A tryptophan near the C-terminus is the landmark of this site, a broad aromatic ring on a helix that also carries methionine, leucine and isoleucine. The target is a winged helix-turn-helix transcriptional regulator from Paenibacillus, and the binder is an 89-residue minibinder. All structures and the effects of all edits are computed, not measured.

Target sequence: MIGGRWKMRIMYQLTRQEVIRYGELKRRIPNITHKVLSSKLKELEESNIVNRKEYRQTPPRVEYSLTPRGRTLMPILEAMCKWGMHNLPK

Starting binder: DLPEKLLKKVLLQFAKAPDKFILSIFERPAKAIFQNFGVPSKKAEKMGKRFAKYIVKLIKKSGKKLSVEQFLEKMVDFADELLEEYESQ

Predicted complex (target, then binder):
Amino acid sequence: MIGGRWKMRIMYQLTRQEVIRYGELKRRIPNITHKVLSSKLKELEESNIVNRKEYRQTPPRVEYSLTPRGRTLMPILEAMCKWGMHNLPK
Amino acid sequence: DLPEKLLKKVLLQFAKAPDKFILSIFERPAKAIFQNFGVPSKKAEKMGKRFAKYIVKLIKKSGKKLSVEQFLEKMVDFADELLEEYESQ
Repeated sequence: MIGGRWKMRIMYQLTRQEVIRYGELKRRIPNITHKVLSSKLKELEESNIVNRKEYRQTPPRVEYSLTPRGRTLMPILEAMCKWGMHNLPK
Repeated sequence: DLPEKLLKKVLLQFAKAPDKFILSIFERPAKAIFQNFGVPSKKAEKMGKRFAKYIVKLIKKSGKKLSVEQFLEKMVDFADELLEEYESQ
């Protein structure tokens, strides 16, 4: 369902920007291939974690965002990050 | 650009912490998850406590062996299980 390090990195990028284009997402995740990114986004879409929206234009524009389910994970991630930033040495 | 690195450090620290401390960090965030799915507050609180206990179990039994990604994957799977239980009632 949400397997592997690639899915988590995709989700994290989507929390930092409400909507993100496919090309920008690929650029923000170092060393991810087009094949892997497309595959993981499809898995996340099928799991109702990510929304995909395609705009009919030239060149085609595809955007991704988190679903409500995807966004519910962020309270956990935010709590962990907030605690770490306040309590762990930098 | 390493929230994963920070999260791993947090998991390692929580592995050494008392269970009650970890529960206090996660119970409210966990309740909010289920409220966001439309679960009534009292039931969401109960489900959130179960979820937080699962988080403690996961950290204490497998924290050193799990990547941050595997940790999050297991959390999503358990949330789905709890939601399916709720919806089947």

At the start, binder helix 1 lies against target M80, C81 and W83, while helices 2, 3 and 4 meet around target I76. Each step edits the incumbent, the best design so far.

## Step 1: D1V and F14A

Next to the incumbent, the D1V and F14A variant is predicted to bind far worse. Binder D1, in a loop, has no stable partner, whereas F14 on helix 1 rests against target W83. The variant cannot be placed reliably, so loss of that aromatic pairing is only a plausible cause. Both edits are dropped.

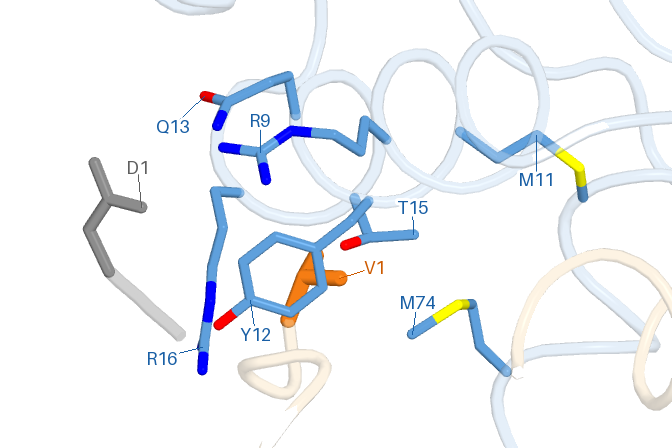
D1V overlaid on the earlier pose, with the old side chain gray, the new one orange and target residues including Y12, T15 and R16 blue. The close-ups each come from a single predicted structure, whose polar contacts are dashed; the text counts only contacts that most of the models share.

## Step 2: L6F and F51A

Were the binder to take on L6F and F51A, predicted binding would stay about the same. On helix 1, the larger F6 keeps target G84 and trades C81 for M85 and L88. On helix 3, A51 gives up target I76. The pose shifts, and gains may offset losses. The incumbent stays.

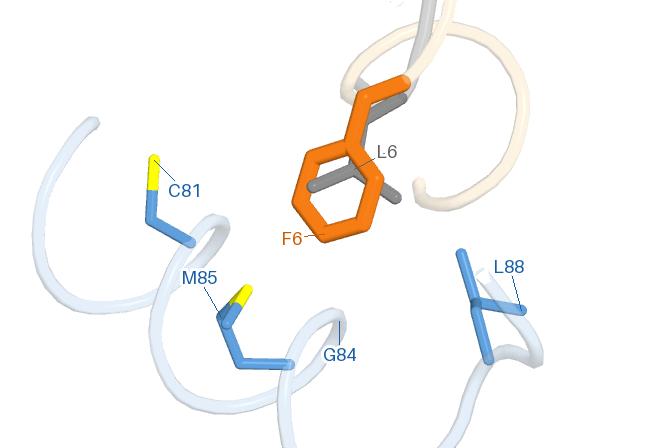
L6F with target C81, G84, M85 and L88, the old binder overlaid on the new pose.

## Step 3: I33V and A79G

Here's what I33V and A79G do to this binder: they raise predicted affinity. Position 33 on helix 2 keeps target I76 and exchanges T72 for M8, a suitably nonpolar partner for valine. Position 79 on helix 4, previously unengaged, now grazes M8 too. Smaller side chains may make room for that methionine. Binder E4 also gains a salt bridge to target R16. Both edits are kept.

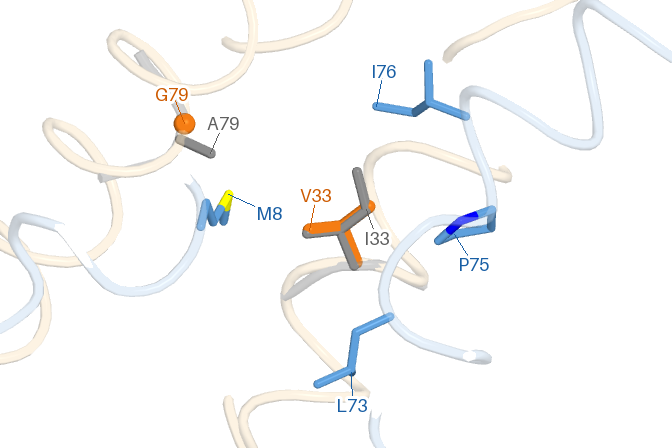
I33V and A79G with target M8, L73 and I76, the old binder overlaid on the new pose.

## Step 4: D1T and E84D

Compared with the incumbent, the D1T and E84D variant is expected to bind better. Where D1 only brushes target R16, T1 hydrogen-bonds to its backbone. On helix 4, position 84 moves from target G4 to R5, putting an acid beside a basic residue. Either change could outweigh the loss of binder E4's salt bridge. Both carry forward.

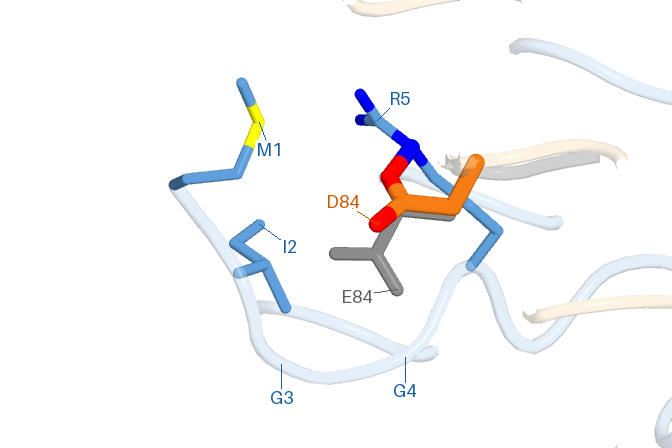
E84D with target G3, G4 and R5.

## Step 5: P3H and L6F

Adopting P3H and L6F would bring a large loss of predicted binding. On helix 1, H3 loses the proline's contact with target C81, while F6 keeps C81 and G84 and adds M85 and L88. Since L6F is tolerated in step 2, suspicion falls on P3H, although the background differs. Neither is kept.

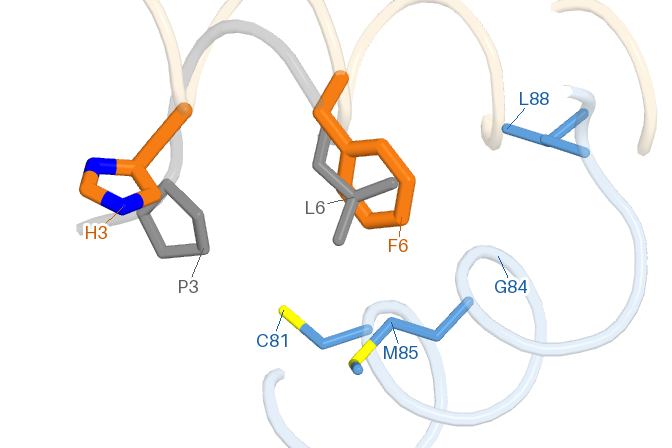
P3H and L6F with target C81, G84, M85 and L88.

## Step 6: M75W and D77Y

M75W and D77Y together sharply lower modelled affinity. Both sit on helix 4. W75 keeps target I76 and adds L77. Y77 still lies against target R9 but cannot replace the aspartate's salt bridge, and binder E73 loses its own bridge to that arginine. Weaker charge pairing may be the cost, even though binder D80 gains a bridge there. The incumbent stands.

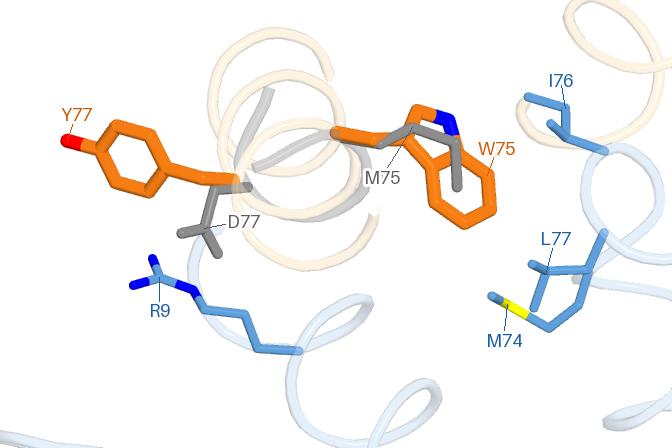
M75W and D77Y with target R9, I76 and L77.

## Step 7: F14V and D80E

Against the incumbent, the F14V and D80E variant is predicted to bind far worse. Beforehand, F14 touches target W83, and D80 on helix 4 hydrogen-bonds to the target backbone from W6 to R9. Losing the ring or lengthening the acid could each disrupt the fit, but the variant has no dependable pose to show which. Both are discarded.

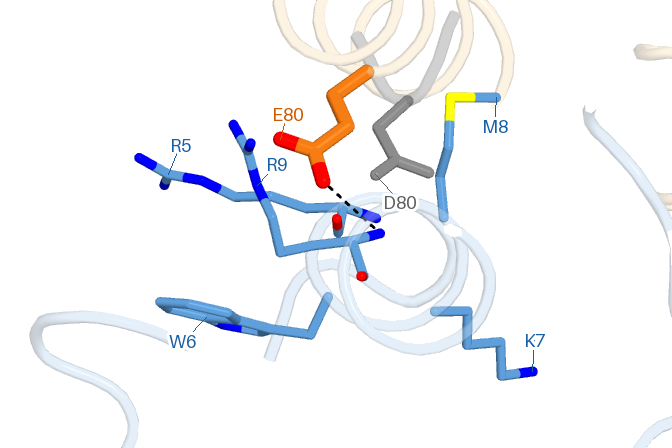
D80E with target R5, W6, K7, M8 and R9.

## Step 8: F37Y and E69Q

If the binder took on F37Y and E69Q, computed binding would fall steeply. F37 on helix 2 nestles against target K7, M8 and M11, but Y37 meets I49 instead, perhaps because its hydroxyl suits the methionines poorly. On helix 4, neutral Q69 loses the salt bridge to target R16 and only skims Y12. Neither edit is retained.

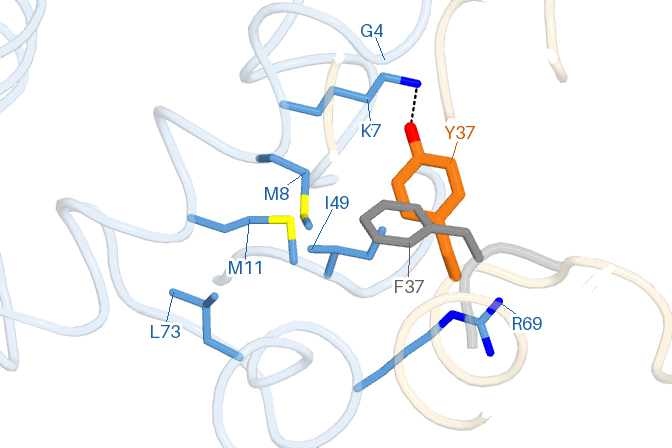
F37Y with target K7, M8, M11 and I49.

## Step 9: I25F and F37E

Here's the effect of I25F and F37E: much lower predicted affinity. On helix 2, F25 makes fuller contact with target A79 and W83 and adds M80. E37 leaves the target's K7, M8 and M11 for a glancing touch on P68 and T72, and the pose shifts. As in step 8, a more polar residue at 37 seems ill suited to that patch. The incumbent remains.

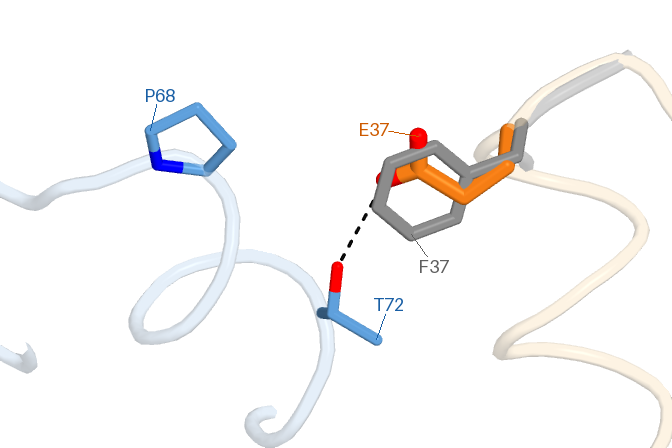
F37E with target P68 and T72, the old binder overlaid on the new pose.

## Step 10: V10S and L72V

Beside the incumbent, the V10S and L72V variant is expected to bind far worse. On helix 1, S10 replaces nonpolar contact with target M80 and W83 by hydrogen bonds to the backbone of M80 and G84. On helix 4, the shorter V72 keeps target Y12 but no longer reaches L77. The new bonds apparently do not repay the lost packing, and both edits are dropped.

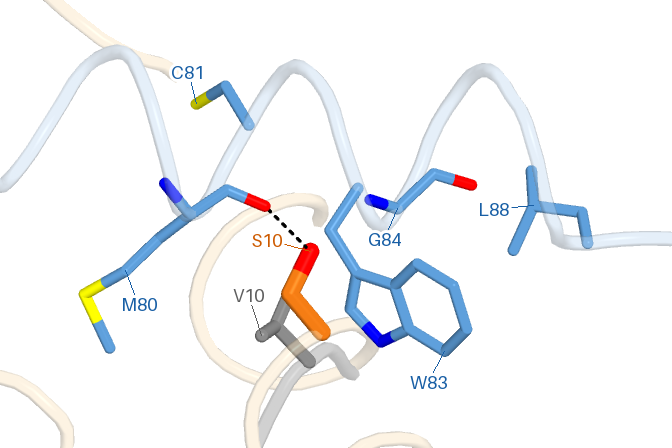
V10S with target M80, W83 and G84.

## Step 11: L2Q and F51A

Taking on L2Q and F51A would mean a large loss of modelled binding. In the incumbent, L2 on helix 1 leans on target R16 and F51 on target I76. The variant has no trustworthy placement, so contacts cannot explain the result. F51A is tolerated in step 2, which points to L2Q or the changed background. Neither carries forward.

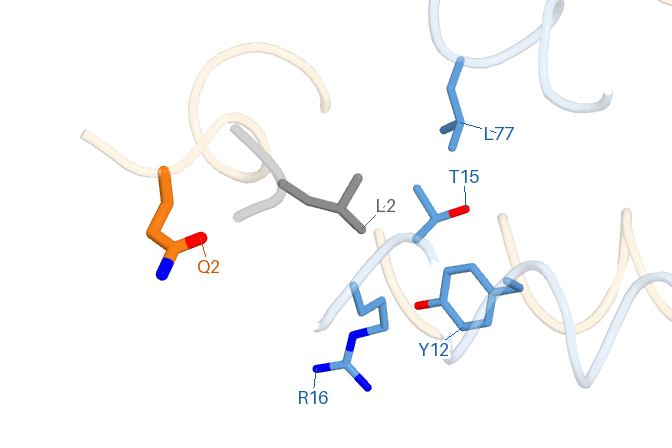
L2Q overlaid on the earlier pose, with target Y12, T15, R16 and L77.

## Step 12: K9R and E73I

K9R and E73I together raise predicted affinity. On helix 1, binder K9 only grazes target L88 and P89, whereas arginine settles against L88 and hydrogen-bonds to the P89 backbone. On helix 4, I73 keeps contact with target R9 and Y12 without the glutamate's salt bridge, so that bridge appears dispensable here. Binder E4 regains its bridge to target R16. Both edits are kept.

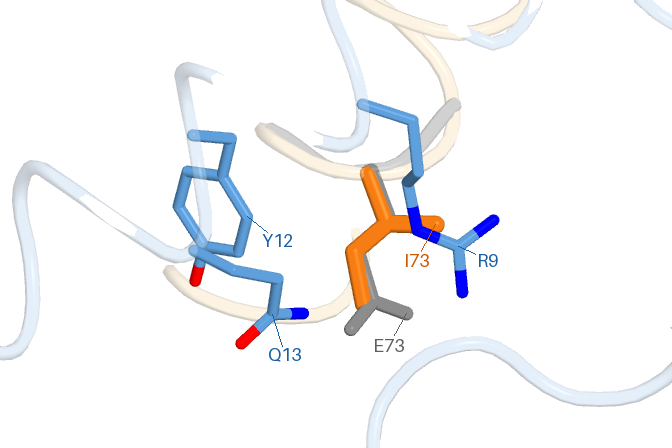
E73I with target R9, Y12 and Q13.

## Step 13: A17R and N36I

Next to the incumbent, the A17R and N36I variant is predicted to bind better. Loop position 17 has no lasting contact before or after. On helix 2, I36 preserves the backbone hydrogen bond to target R69 and the contact with L73, and adds T72. The pose shifts, bringing binder I22 and I25 onto target W83 and taking binder P3 and L6 off target C81. Fuller nonpolar packing by helix 2 may explain the gain. Both edits carry forward.

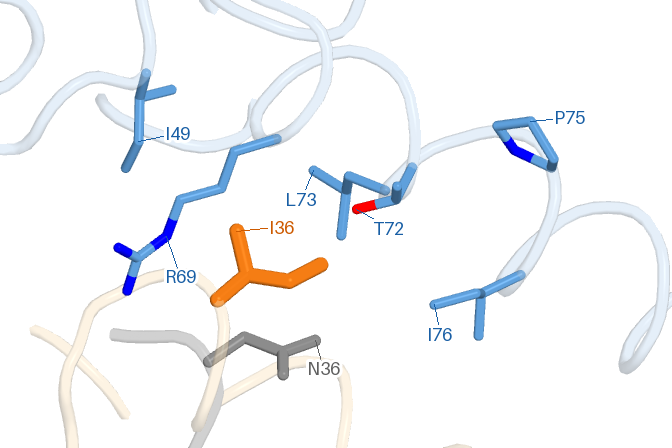
N36I with target R69, T72 and L73.

## Step 14: I55R and D77Y

Were the binder to acquire I55R and D77Y, predicted binding would be far weaker. On helix 3, R55 stays against target M80 and adds a hydrogen bond to its backbone, but brings charge to a nonpolar surface. Y77 again forfeits the salt bridge to target R9. The echo of step 6 suggests that this bridge matters, though neither step isolates it. The incumbent holds.

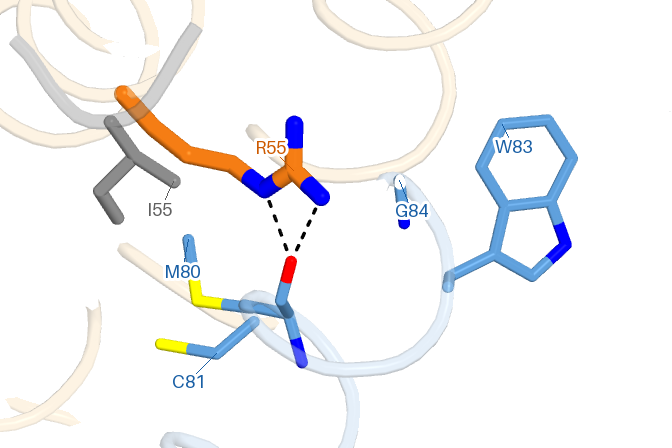
I55R with target M80, C81, W83 and G84.

## Step 15: F21E and F26Y

Here's what F21E and F26Y do: they lower computed affinity. On helix 2, E21 turns a faint contact with target W83 into a hydrogen bond, and Y26 adds target I76 to M80. The pose shifts, however, pulling binder I22 off target W83 and L88, and binder P29 off target M80. That lost packing may outweigh the gains. Neither edit is kept.

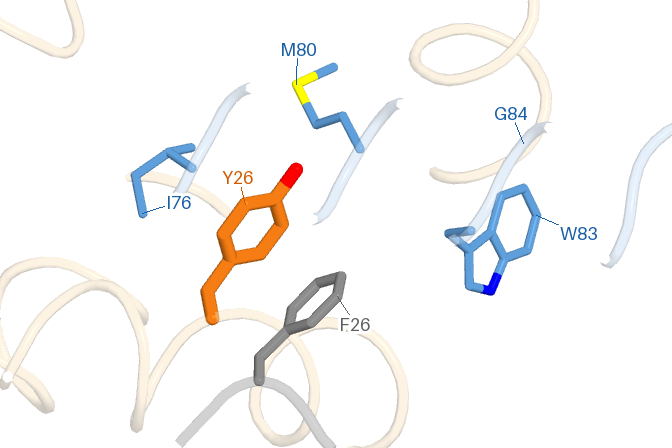
F26Y with target I76, M80 and W83.

## Step 16: E69A and D80E

Relative to the incumbent, the E69A and D80E variant is expected to bind far worse. A69 loses the hydrogen bond to target Y12 and the salt bridge to R16. D80 bonds to the target backbone at K7, M8 and R9, whereas E80 does so at W6 and R9. Its charge is unchanged, so any cost at this position probably comes from length. Both edits are dropped.

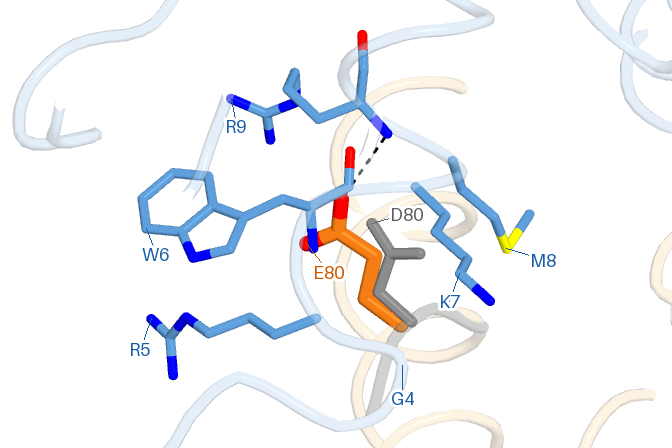
D80E with target W6, K7, M8 and R9.

## What this target wants

The best design overall comes from step 13. It carries D1T, K9R, A17R, I33V, N36I, E73I, A79G and E84D, and is predicted to bind far better than the start, with a confidently modelled interface.

Final binder: TLPEKLLKRVLLQFAKRPDKFILSIFERPAKAVFQIFGVPSKKAEKMGKRFAKYIVKLIKKSGKKLSVEQFLIKMVDFGDELLDEYESQ

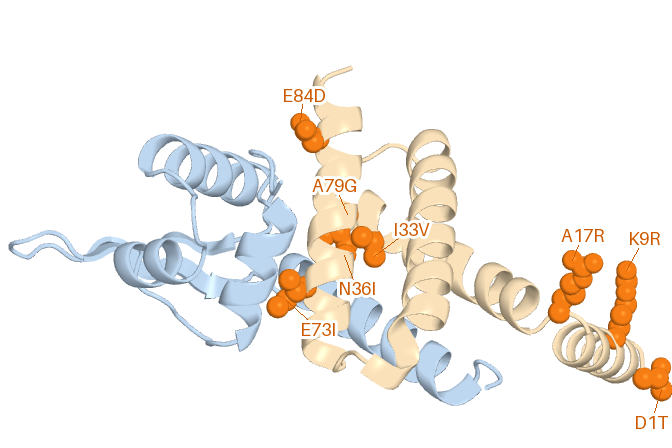
The final complex, with the target pale blue, the binder pale orange and side chains that differ from the start as orange spheres.

The predictions favor a broad nonpolar face built from binder helices 2, 3 and 4. Binder I22 and I25 cover target W83, while F26, P29 and I55 cover target M80. Binder F51, I59, V68, F71, L72 and M75 line the target from M74 to L88. Binder V33, F34 and F37 gather around target M8, and I36 meets target T72 and L73.

Beside that face, they favor acids on helix 4. A short aspartate at binder position 80 bonds to the target backbone from K7 to R9, and binder E69, D77, D84 and E87 pair with target R16, R9, R5 and K7, respectively. Position 73 can be nonpolar.

Because the edits come in pairs, single-position lessons remain inferences. The repeated warnings are against lengthening binder D80, removing the charge at 69 or 77, and making 37 more polar. Shrinking binder F14 also accompanies large predicted losses in earlier designs, though it lies outside the final interface. In general, the predictions favor preserving nonpolar packing around target M80 and W83 over trading it for a new hydrogen bond.